How does an antibody grip a patch of protein crowded with charges? The site here, on the Holliday junction branch migration subunit RuvA from Salinibacter ruber, mixes arginines and lysines with aspartates and glutamate and offers few hydrophobic side chains. A binder that covers such groups must compensate them for the water they lose. Nothing here is measured: all structures and outcomes are computed predictions.

Target sequence: MIDYVSGTLVDKTTDSALVDVNGLGYRVHVPTSTYKRLPDTDEEVTLHTYHYLREDDESLYGFATKAERTVFETMTGVSRVGPKLALSALSAMTPTELRDHVMEGDKSRLTQISGVGTKTADRLIVELRDRLADLDVLEDTSPLSGGSDARAEARADALEALTELGLSKADAERSIRQVLRDNAGIQSADELVRRALKADQE

Starting antibody Fv: VH: QVQLQESGPGLVRPSQTLSLTCTVSGYSISSDYYWSWVRQPPGRGLEWIGYIYYSGSTTYNPSLKSRVTMLRDTSKNQFSLRLSSVTAADTAVYYCARDDYYYTSGDTYEPFDYWGQGSLVTVSS VL: DIQMTQSPSSLSASVGDRVTITCRASQSISSYLNWYQQKPGKAPKLLIYAASSLQSGVPSRFSGSGSGTDFTFTISSLQPEDIATYYCQQDYDTPLTFGQGTKVEIK

Backbone model:
């Protein structure tokens, strides 16, 4: 149904985002991990969505990555595993971590999910083991998924800023690549620009 | 109509093994739910012994873990309790019960929704 | 282990009185708290699950509330058939644990 929403972030809370798409305001429920990756209000945002429909309920859930959406859909397709549990799981750990803990039967790590005790962890292991194993084949959200869009945007913004400051595109790209080789975790365009200018001075 | 019935000896000698069987009708023990044993010493409160999940995995009360074994026979739709090295402190009414538990929005669940009638087991010489 | 503490241990009240029983968990159990009624010689009977949800077939004079560590069970108007022992039970983590019980009697 609705596969993604892309628009202006009007409002955010720890569990939701209001996205304006050409005059239509979509209230999208998000895990904490996606909330932490949301931009400031009035900036552009794109969320991968899942349109959750029941006879007495219609909700839109949103995720920073396709892998998170796939996990949500897989979990909510299991009897007695609902949207709140699926969001709590994605708020606590990455798709890869969740799959690995379920496959290993690691109850102690699963109980770190908010509201999950030993009994619920046992159920997650039994019900999800085979379904999450299949996701391993389609997994494209390796350890970098949590920050990859923000990092891509920071690199693009830094490239634009460096070329506005007078570097050729080739020189700007080389400088950014060198900075990221030494500092892979940078997610700020300002920090990339500042370090890239230092590297260019030699 | 889901029904649970306990069966087994009502008298067990000290140091022997207490064995009880719960026969379930109206629902397959391998389809869903937690299948539990709970006991109650005369005039005292309730103590959970353990459960066997429909998958076959078991969890026991740590206070009894060294003496408890629970098994099932899916062909007879039965699950059983074995408690070794019993003493007079193990005298109690033993209940089997079906338990449900999950974490989801909008759904209902009914923990310990069906109980057996209870079976008094006395540990005495 | 999660300890469940009920208060009071026993009470006497008149028919028609409002009866309140409290249950405190030694750590947060969210809303995974159940209430049972047990009459002499009978198995426990589930009255309230998930802290506040009324089990099917249970009279509406029974109610529950609370979340986290502090929970309350209420009989809005005590009836003669409500003479029993009441137990709270946490369903959050194993071992599953019960409160010590509250015996309710008619004056």
């Amino acid at each position: 149904m609705i596969d993604y929403v892309s628009g202006t972030l009007v409002d955010k809370t720890t569990d939701s985002a209001l996205v304006d798409v050409n005059g239509l305001g979509y209230r999208v429920h998000v895990p904490t991990s996606t909330y932490k990756r949301l931009p400031d209000t009035d900036e552009e945002v794109t969320l991968h969505t899942y349109h959750y429909l029941r006879e007495d309920d219609e909700s839109l859930y949103g995720f920073a990555t396709k892998a998170e959406r796939t996990v949500f859909e897989t979990m909510t397709g299991v009897s007695r595993v609902g949207p709140k549990l699926a969001l709590s799981a994605l708020s606590a750990m990455t798709p890869t971590e969740l799959r690995d803990h379920v496959m290993e039967g690691d109850k102690s790590r699963l109980t770190q999910i908010s509201g999950v005790g030993t009994k619920t962890a046992d159920r997650l292991i039994v019900e999800l083991r085979d379904r999450l194993a299949d996701l391993d084949v389609l997994e494209d959200t390796s350890p970098l998924s949590g920050g990859s869009d923000a990092r891509a945007e920071a690199r693009a913004d830094a490239l634009e800023a460096l070329t506005e400051l007078g570097l050729s595109k080739a020189d700007a790209e080389r400088s950014i690549r060198q900075v990221l080789r030494d500092n892979a975790g940078i997610q700020s365009a300002d920090e990339l620009v500042r370090r890239a200018l230092k590297a260019d001075q030699e | 109509q889901v029904q649970l019935q306990e069966s087994g000896p009502g008298l067990v000698r000290p140091s022997q093994t207490l064995s009880l069987t719960c026969t379930v009708s109206g629902y397959s023990i391998s389809s869903d739910y937690y299948w539990s044993w709970v006991r109650q010493p005369p005039g005292r409160g309730l103590e959970w012994i353990g459960y066997i999940y429909y998958s076959g995995s078991t969890t026991y009360n740590p206070s009894l873990k060294s003496r408890v074994t629970m098994l099932r026979d899916t062909s007879k739709n039965q699950f059983s309790l074995r408690l070794s090295s019993v003493t007079a402190a193990d005298t109690a009414v033993y209940y089997c019960a079906r338990d449900d538990y999950y974490y989801t929005s909008g759904d209902t669940y009914e923990p310990f929704d069906y109980w057996g009638q209870g079976s008094l087991v006395t540990v005495s010489s | 282990d999660i300890q469940m503490t009920q208060s009071p241990s026993s009470l006497s009240a008149s028919v028609g009185d409002r009866v309140t029983i409290t249950c405190r968990a030694s750590q947060s159990i969210s809303s995974y708290l159940n209430w049972y009624q047990q009459k002499p010689g009978k198995a426990p009977k589930l009255l309230i699950y998930a802290a506040s949800s009324l089990q099917s077939g249970v009279p509406s004079r029974f109610s529950g509330s609370g979340s986290g560590t502090d929970f309350t069970f209420t009989i809005s108007s005590l009836q003669p058939e409500d003479i029993a022992t009441y137990y709270c039970q946490q369903d959050y983590d194993t071992p599953l644990t019960f409160g010590q019980g509250t015996k309710v009697e008619i004056k």

Numbering runs sequentially along each chain rather than by an antibody scheme. Each step mutates the template, meaning the best design so far, and is judged against it.

Problem 1. If you try heavy-chain P111->A, what predicted outcome for binding do you anticipate?

Solution. Essentially no change. The starting design has no reliably modelled position on the target, and the new alanine in CDR-H3 finds no lasting contact. The starting design remains the template.

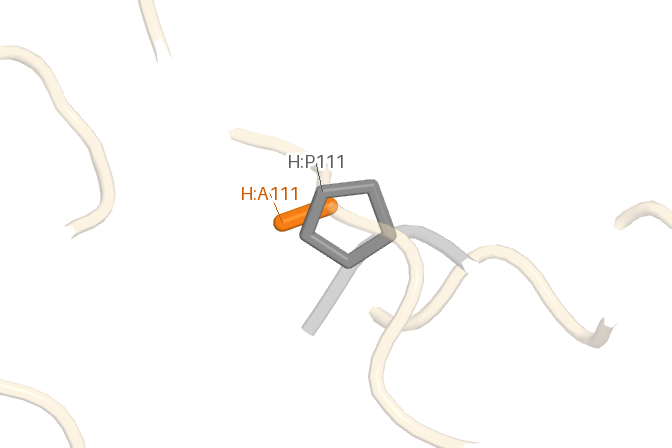
Heavy-chain P111->A, with the old side chain gray and the new one orange; target residues, blue in the close-ups, are too distant to appear here. Dashes in these pictures mark polar contacts in a single prediction; the description keeps to bonds found in a majority of the models.

Problem 2. Is the antibody predicted to bind better with heavy-chain S55->R and T104->E?

Solution. Yes, far better, and a defined pose emerges. Heavy-chain R55 in CDR-H2 lies against target V126 and forms a salt bridge with target E127, while heavy-chain E104 in CDR-H3 only grazes target K84. Arginine plausibly suits this helix by offering a hydrocarbon stem to the valine and a charge to the glutamate, but neither mutation is tested alone. Both enter the template.

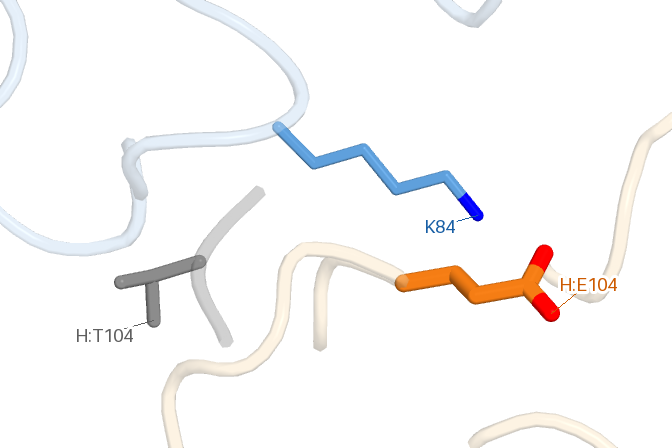
Heavy-chain T104->E beside target K84, with the old binder laid onto the new pose.

Problem 3. Were the antibody to carry heavy-chain R55->S and E104->P, how would it fare relative to the template?

Solution. Probably worse, though the prediction leaves doubt. Serine still meets target V126 but cannot form the salt bridge to E127, and proline has no steady partner. Light-chain Y92 and D93 also lose hydrogen bonds to the target backbone at K119 and T118, respectively. These lost polar links may explain a decline, and the template stands.

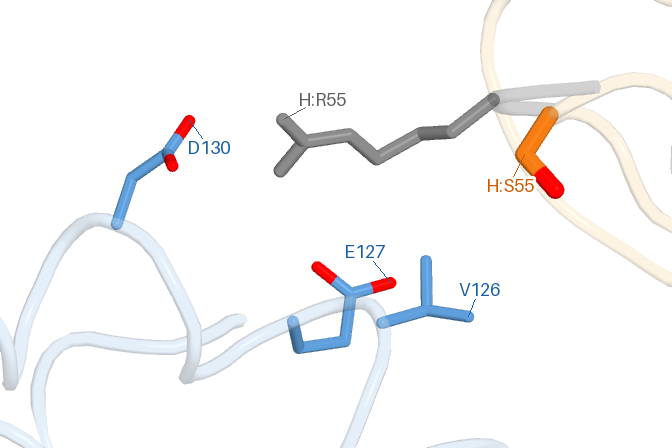
Heavy-chain R55->S with target V126, E127 and D130.

Problem 4. What do you expect the prediction to show for heavy-chain R55->S, E104->P and E110->N?

Solution. A large decline, with no dependable pose left. Only E110->N, in CDR-H3, distinguishes this from step 3. Heavy-chain E110 has no stable target contact in the template, so contacts do not explain the drop, although its negative charge may favor this largely basic site. The mutations are discarded.

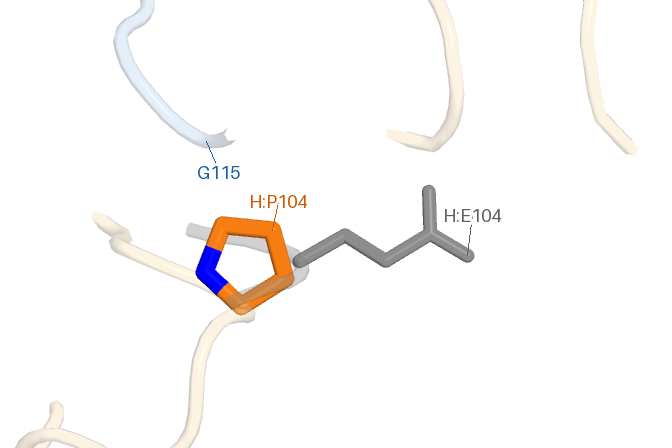
Heavy-chain E104->P near target G115, with the old binder laid onto the new pose.

Problem 5. Does modelled binding improve with heavy-chain R55->S, E104->P and T108->Y?

Solution. No, it is probably worse. The pose shifts, with the new CDR-H3 tyrosine merely brushing target Y52 and R54, and the proline brushing target G115. Target E127 loses its salt bridge to heavy-chain R55 and its contacts with heavy-chain Y53 and Y54. Fresh packing against target T120, D122 and V126 apparently fails to compensate, so the template stays.

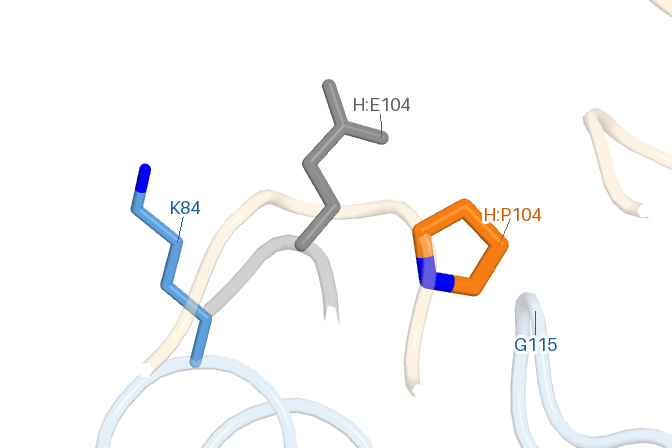
Heavy-chain E104->P with target K84 and G115.

Problem 6. How would a design with heavy-chain T108->Y, E110->D and P111->A plus light-chain D91->H compare with the template?

Solution. It is predicted to be far better. In a shifted pose, two previously idle CDR-H3 positions engage. Heavy-chain Y108 hydrogen-bonds to target R54 and rests along target R80, V81 and G82, while heavy-chain D110 forms salt bridges with target R80 and K119. Heavy-chain A111 still has no partner, and light-chain H91 in CDR-L3 trades a salt bridge with target K119 for a faint contact.

A ring over the target loop and a carboxylate between basic groups offer a reasonable explanation. Yet the same tyrosine brings no evident gain in step 5, so credit belongs to the combination. All four mutations are carried forward.

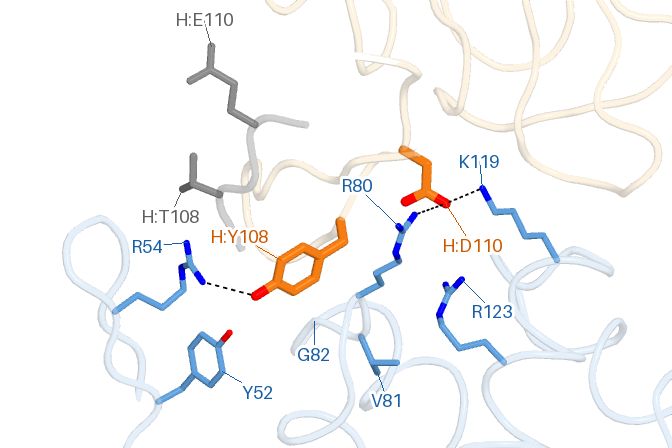
Heavy-chain T108->Y and E110->D among target residues including R54, R80, V81, G82 and K119, with the old binder laid onto the new pose.

Problem 7. If you try heavy-chain R55->S, E104->T and Y114->I, what computed outcome do you anticipate?

Solution. Essentially no change. The salt bridge to target E127 disappears, but heavy-chain Y54 now leans on that glutamate and heavy-chain D110 gains a salt bridge with target R123. Heavy-chain positions 104 and 114 have no lasting contact before or after. The mutations from step 2 seem dispensable once CDR-H3 is better anchored. The template nevertheless stays as it is.

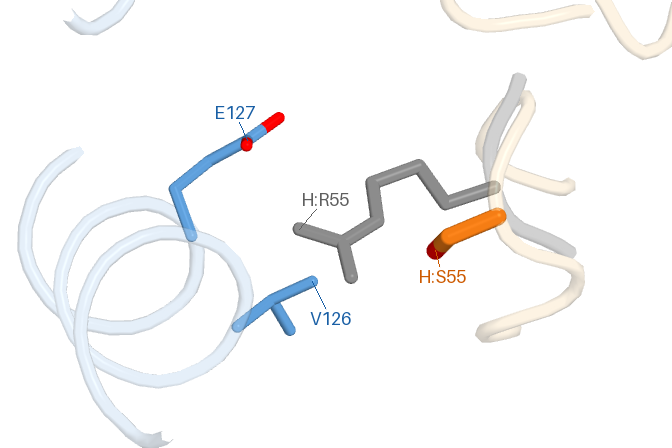
Heavy-chain R55->S beside target V126 and E127.

Problem 8. Is binding expected to improve with heavy-chain Y109->W and light-chain T94->Y?

Solution. No, it is about the same. Neither ring at heavy-chain 109 steadily touches the target. In CDR-L3, light-chain Y94 keeps the backbone hydrogen bond to target T118, loses the one from the threonine side chain, and spreads across target T118, K119 and D122. Wider packing may simply offset the lost bond. Neither mutation is adopted here.

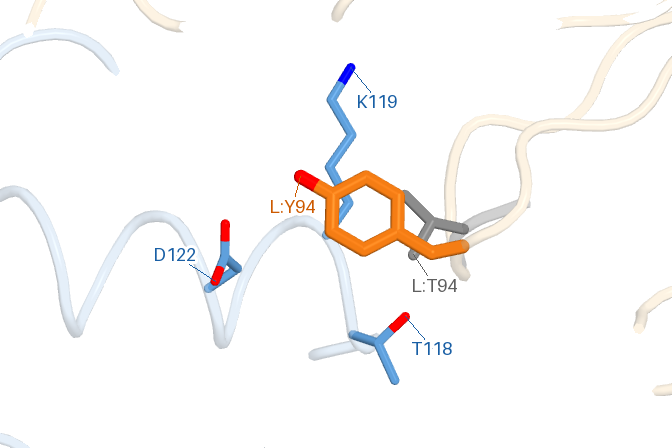
Light-chain T94->Y with target T118, K119 and D122.

Problem 9. Were the antibody to carry heavy-chain Y53->W, how would it fare?

Solution. Worse than the template, by prediction. This CDR-H2 tyrosine sits against target R123, V126 and E127 and hydrogen-bonds to E127. Tryptophan still touches target V126 and E127 but loses the bond and the R123 contact. Farther away, the heavy-chain D99 salt bridge to target R80 and the heavy-chain Y108 hydrogen bond to target R54 also go. The position appears to prefer a smaller ring with a hydroxyl, and tyrosine stays.

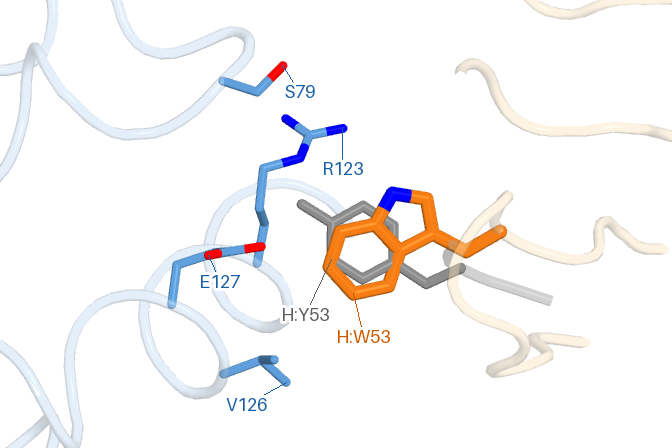
Heavy-chain Y53->W with target S79, R123, V126 and E127.

Problem 10. What predicted effect do you anticipate from heavy-chain E104->T and S105->G with light-chain Y32->W and T94->Y?

Solution. Essentially none. Heavy-chain T104 has no steady contact, and heavy-chain G105 skims target K84 as serine does. In CDR-L1, light-chain W32 gives up tyrosine's hydrogen bond to the target G115 backbone for glancing contacts. Light-chain Y94 again exchanges a hydrogen bond for packing, while heavy-chain D107 gains a bond to the target L85 backbone. Gains and losses seem to cancel, and the template is unchanged.

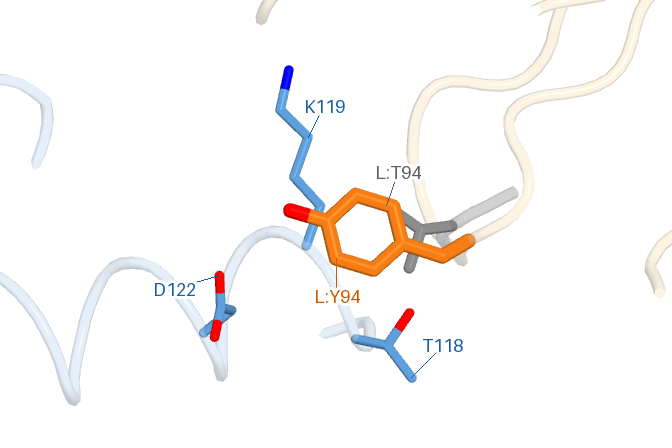
Light-chain T94->Y beside target T118, K119 and D122.

Problem 11. Is the antibody predicted to bind better with heavy-chain E104->T, S105->G and Y109->W plus light-chain Y32->W and T94->Y?

Solution. Yes, slightly. The backbone of heavy-chain G105 now hydrogen-bonds to target K84, heavy-chain D107 bonds to the target L85 backbone, and light-chain Y94 reaches target D122. Light-chain W32 remains peripheral, and heavy-chain T104 and W109 have no steady partners.

Only heavy-chain Y109->W separates this from step 10, yet it brings no gain as part of step 8. It may help shape CDR-H3 when a flexible glycine is present, though the contacts cannot establish that. All five mutations enter the template.

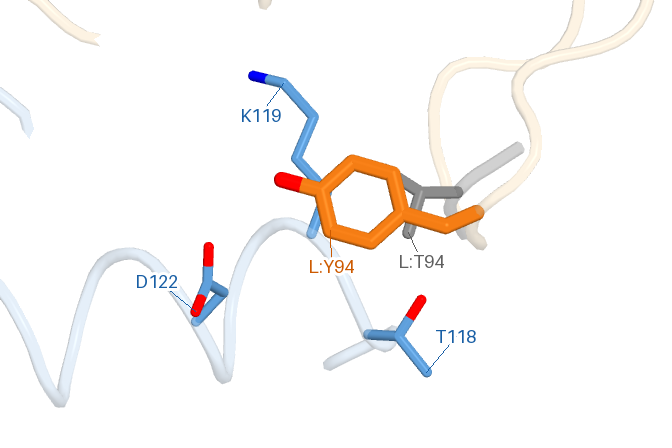
Light-chain T94->Y and nearby target T118, K119 and D122.

Problem 12. How would heavy-chain S57->H, D107->N and Y114->I fare against the template?

Solution. Likely on par in predicted binding. Histidine in CDR-H2 replaces a slight touch on target V126 with a hydrogen bond to target D122, and isoleucine finds no partner. Asparagine preserves aspartate's contacts with target K84 and the L85 backbone, suggesting that these need no negative charge. None is retained.

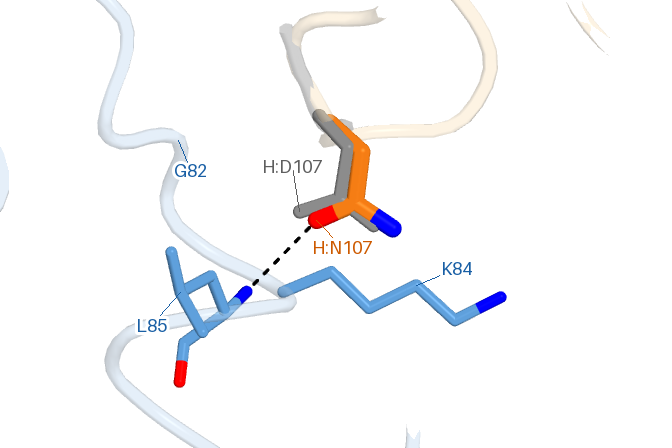
Heavy-chain D107->N with target G82, K84 and L85.

Problem 13. If you try heavy-chain Y101->E, what happens to modelled binding?

Solution. A slight decline. This CDR-H3 tyrosine rests against target R80, and glutamate keeps that contact while adding a salt bridge. However, heavy-chain Y53 and R55 lose packing against target E127 and V126, respectively, and heavy-chain Y108 loses its bond to target R54. Another acid near an already paired arginine may not repay these losses and the cost of shedding water. The template keeps tyrosine.

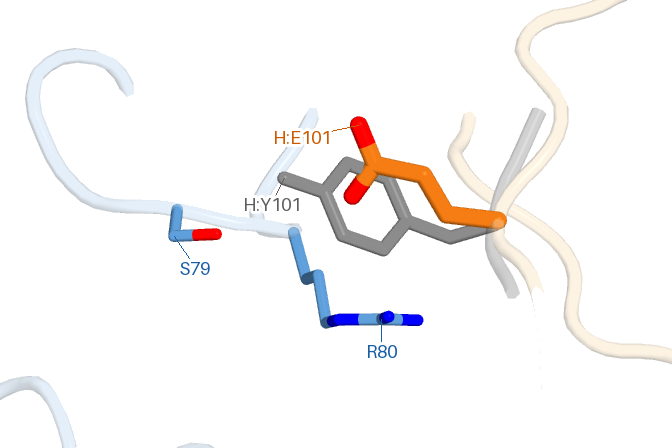
Heavy-chain Y101->E with target S79 and R80.

Problem 14. Does heavy-chain Y103->I improve predicted binding?

Solution. No, it makes it worse. This CDR-H3 tyrosine nestles among target Y52, R54, D57 and P83 and hydrogen-bonds to D57, whereas isoleucine only just reaches target D56. Heavy-chain G106 and Y108 also lose hydrogen bonds to target K84 and R54, respectively. A branched hydrocarbon apparently cannot replace a flat ring with a polar tip, so the mutation is dropped.

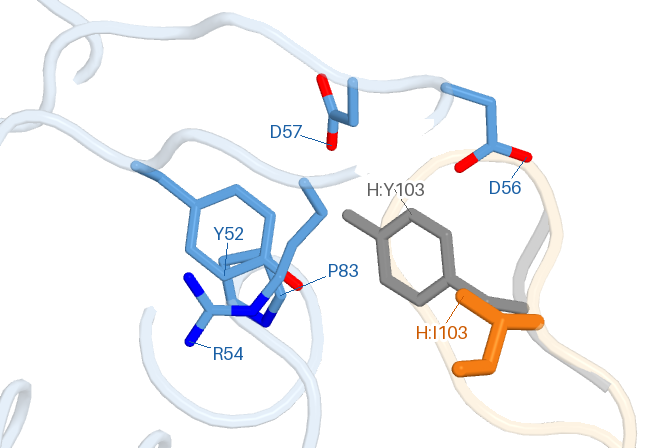
Heavy-chain Y103->I with target Y52, R54, D56, D57 and P83.

Problem 15. Were the antibody to carry heavy-chain S57->H and Y114->I, how would it compare with the template?

Solution. It is predicted to be on par. Histidine this time settles against target V126 rather than bonding to D122, while heavy-chain R55 loses its contact with that valine. Isoleucine again has no partner. One contact seems to substitute for another, and the template stands.

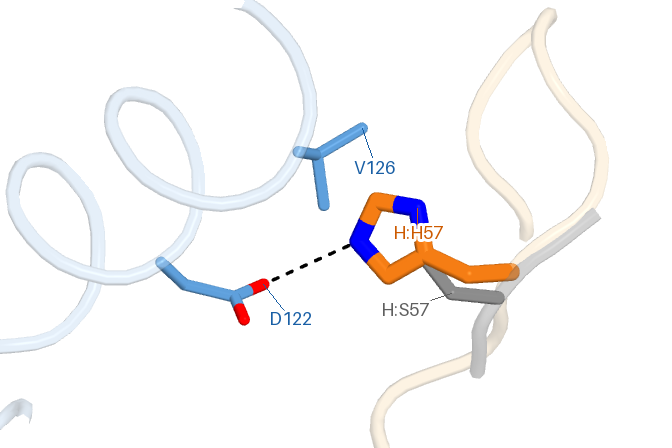
Heavy-chain S57->H with target D122 and V126.

The best design overall comes from step 11 and is predicted to bind far better than the start. It carries heavy-chain S55->R, S105->G, T108->Y, Y109->W, E110->D and P111->A, with light-chain Y32->W, D91->H and T94->Y.

Final sequence: VH: QVQLQESGPGLVRPSQTLSLTCTVSGYSISSDYYWSWVRQPPGRGLEWIGYIYYRGSTTYNPSLKSRVTMLRDTSKNQFSLRLSSVTAADTAVYYCARDDYYYTGGDYWDAFDYWGQGSLVTVSS VL: DIQMTQSPSSLSASVGDRVTITCRASQSISSWLNWYQQKPGKAPKLLIYAASSLQSGVPSRFSGSGSGTDFTFTISSLQPEDIATYYCQQHYDYPLTFGQGTKVEIK

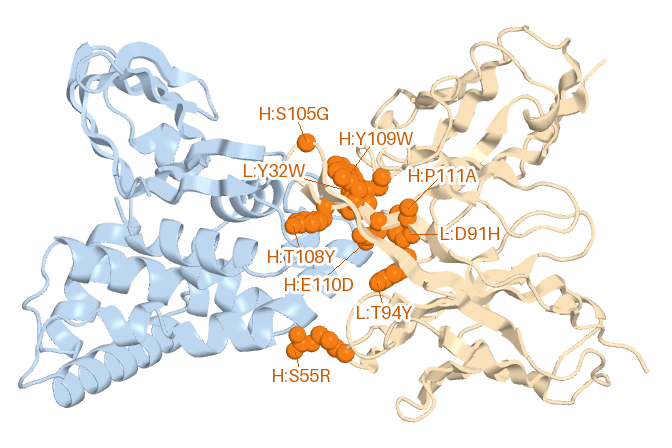
The whole final complex, with the target pale blue, the binder pale orange and the side chains that differ from the start as orange spheres.

For this target, the predictions favor a CDR-H3 that combines tyrosines with well-placed acids. Heavy-chain Y103 reaches target D57, heavy-chain Y108 covers the target loop from S79 to G82, and heavy-chain Y101 lies against target R80. Heavy-chain D110 pairs with target R80, K119 and R123, supported by heavy-chain D32 and D99. Heavy-chain G105 and G106 supply backbone hydrogen bonds to target K84, and either aspartate or asparagine appears to serve at heavy-chain 107.

At target V126 and E127, the favored partners are heavy-chain Y53 and Y54, with an arginine at heavy-chain 55 that seems optional once CDR-H3 is engaged. Light-chain positions 92 to 94 hold the target around T118 and K119 largely through bonds involving backbone, with threonine or tyrosine tolerated at 94.

The predictions argue against tryptophan at heavy-chain 53, isoleucine at heavy-chain 103 and, mildly, glutamate at heavy-chain 101. Removing the acid at heavy-chain 110 also looks risky. Even on so charged a surface, an extra salt bridge is no guarantee of better predicted binding if the surrounding contacts suffer.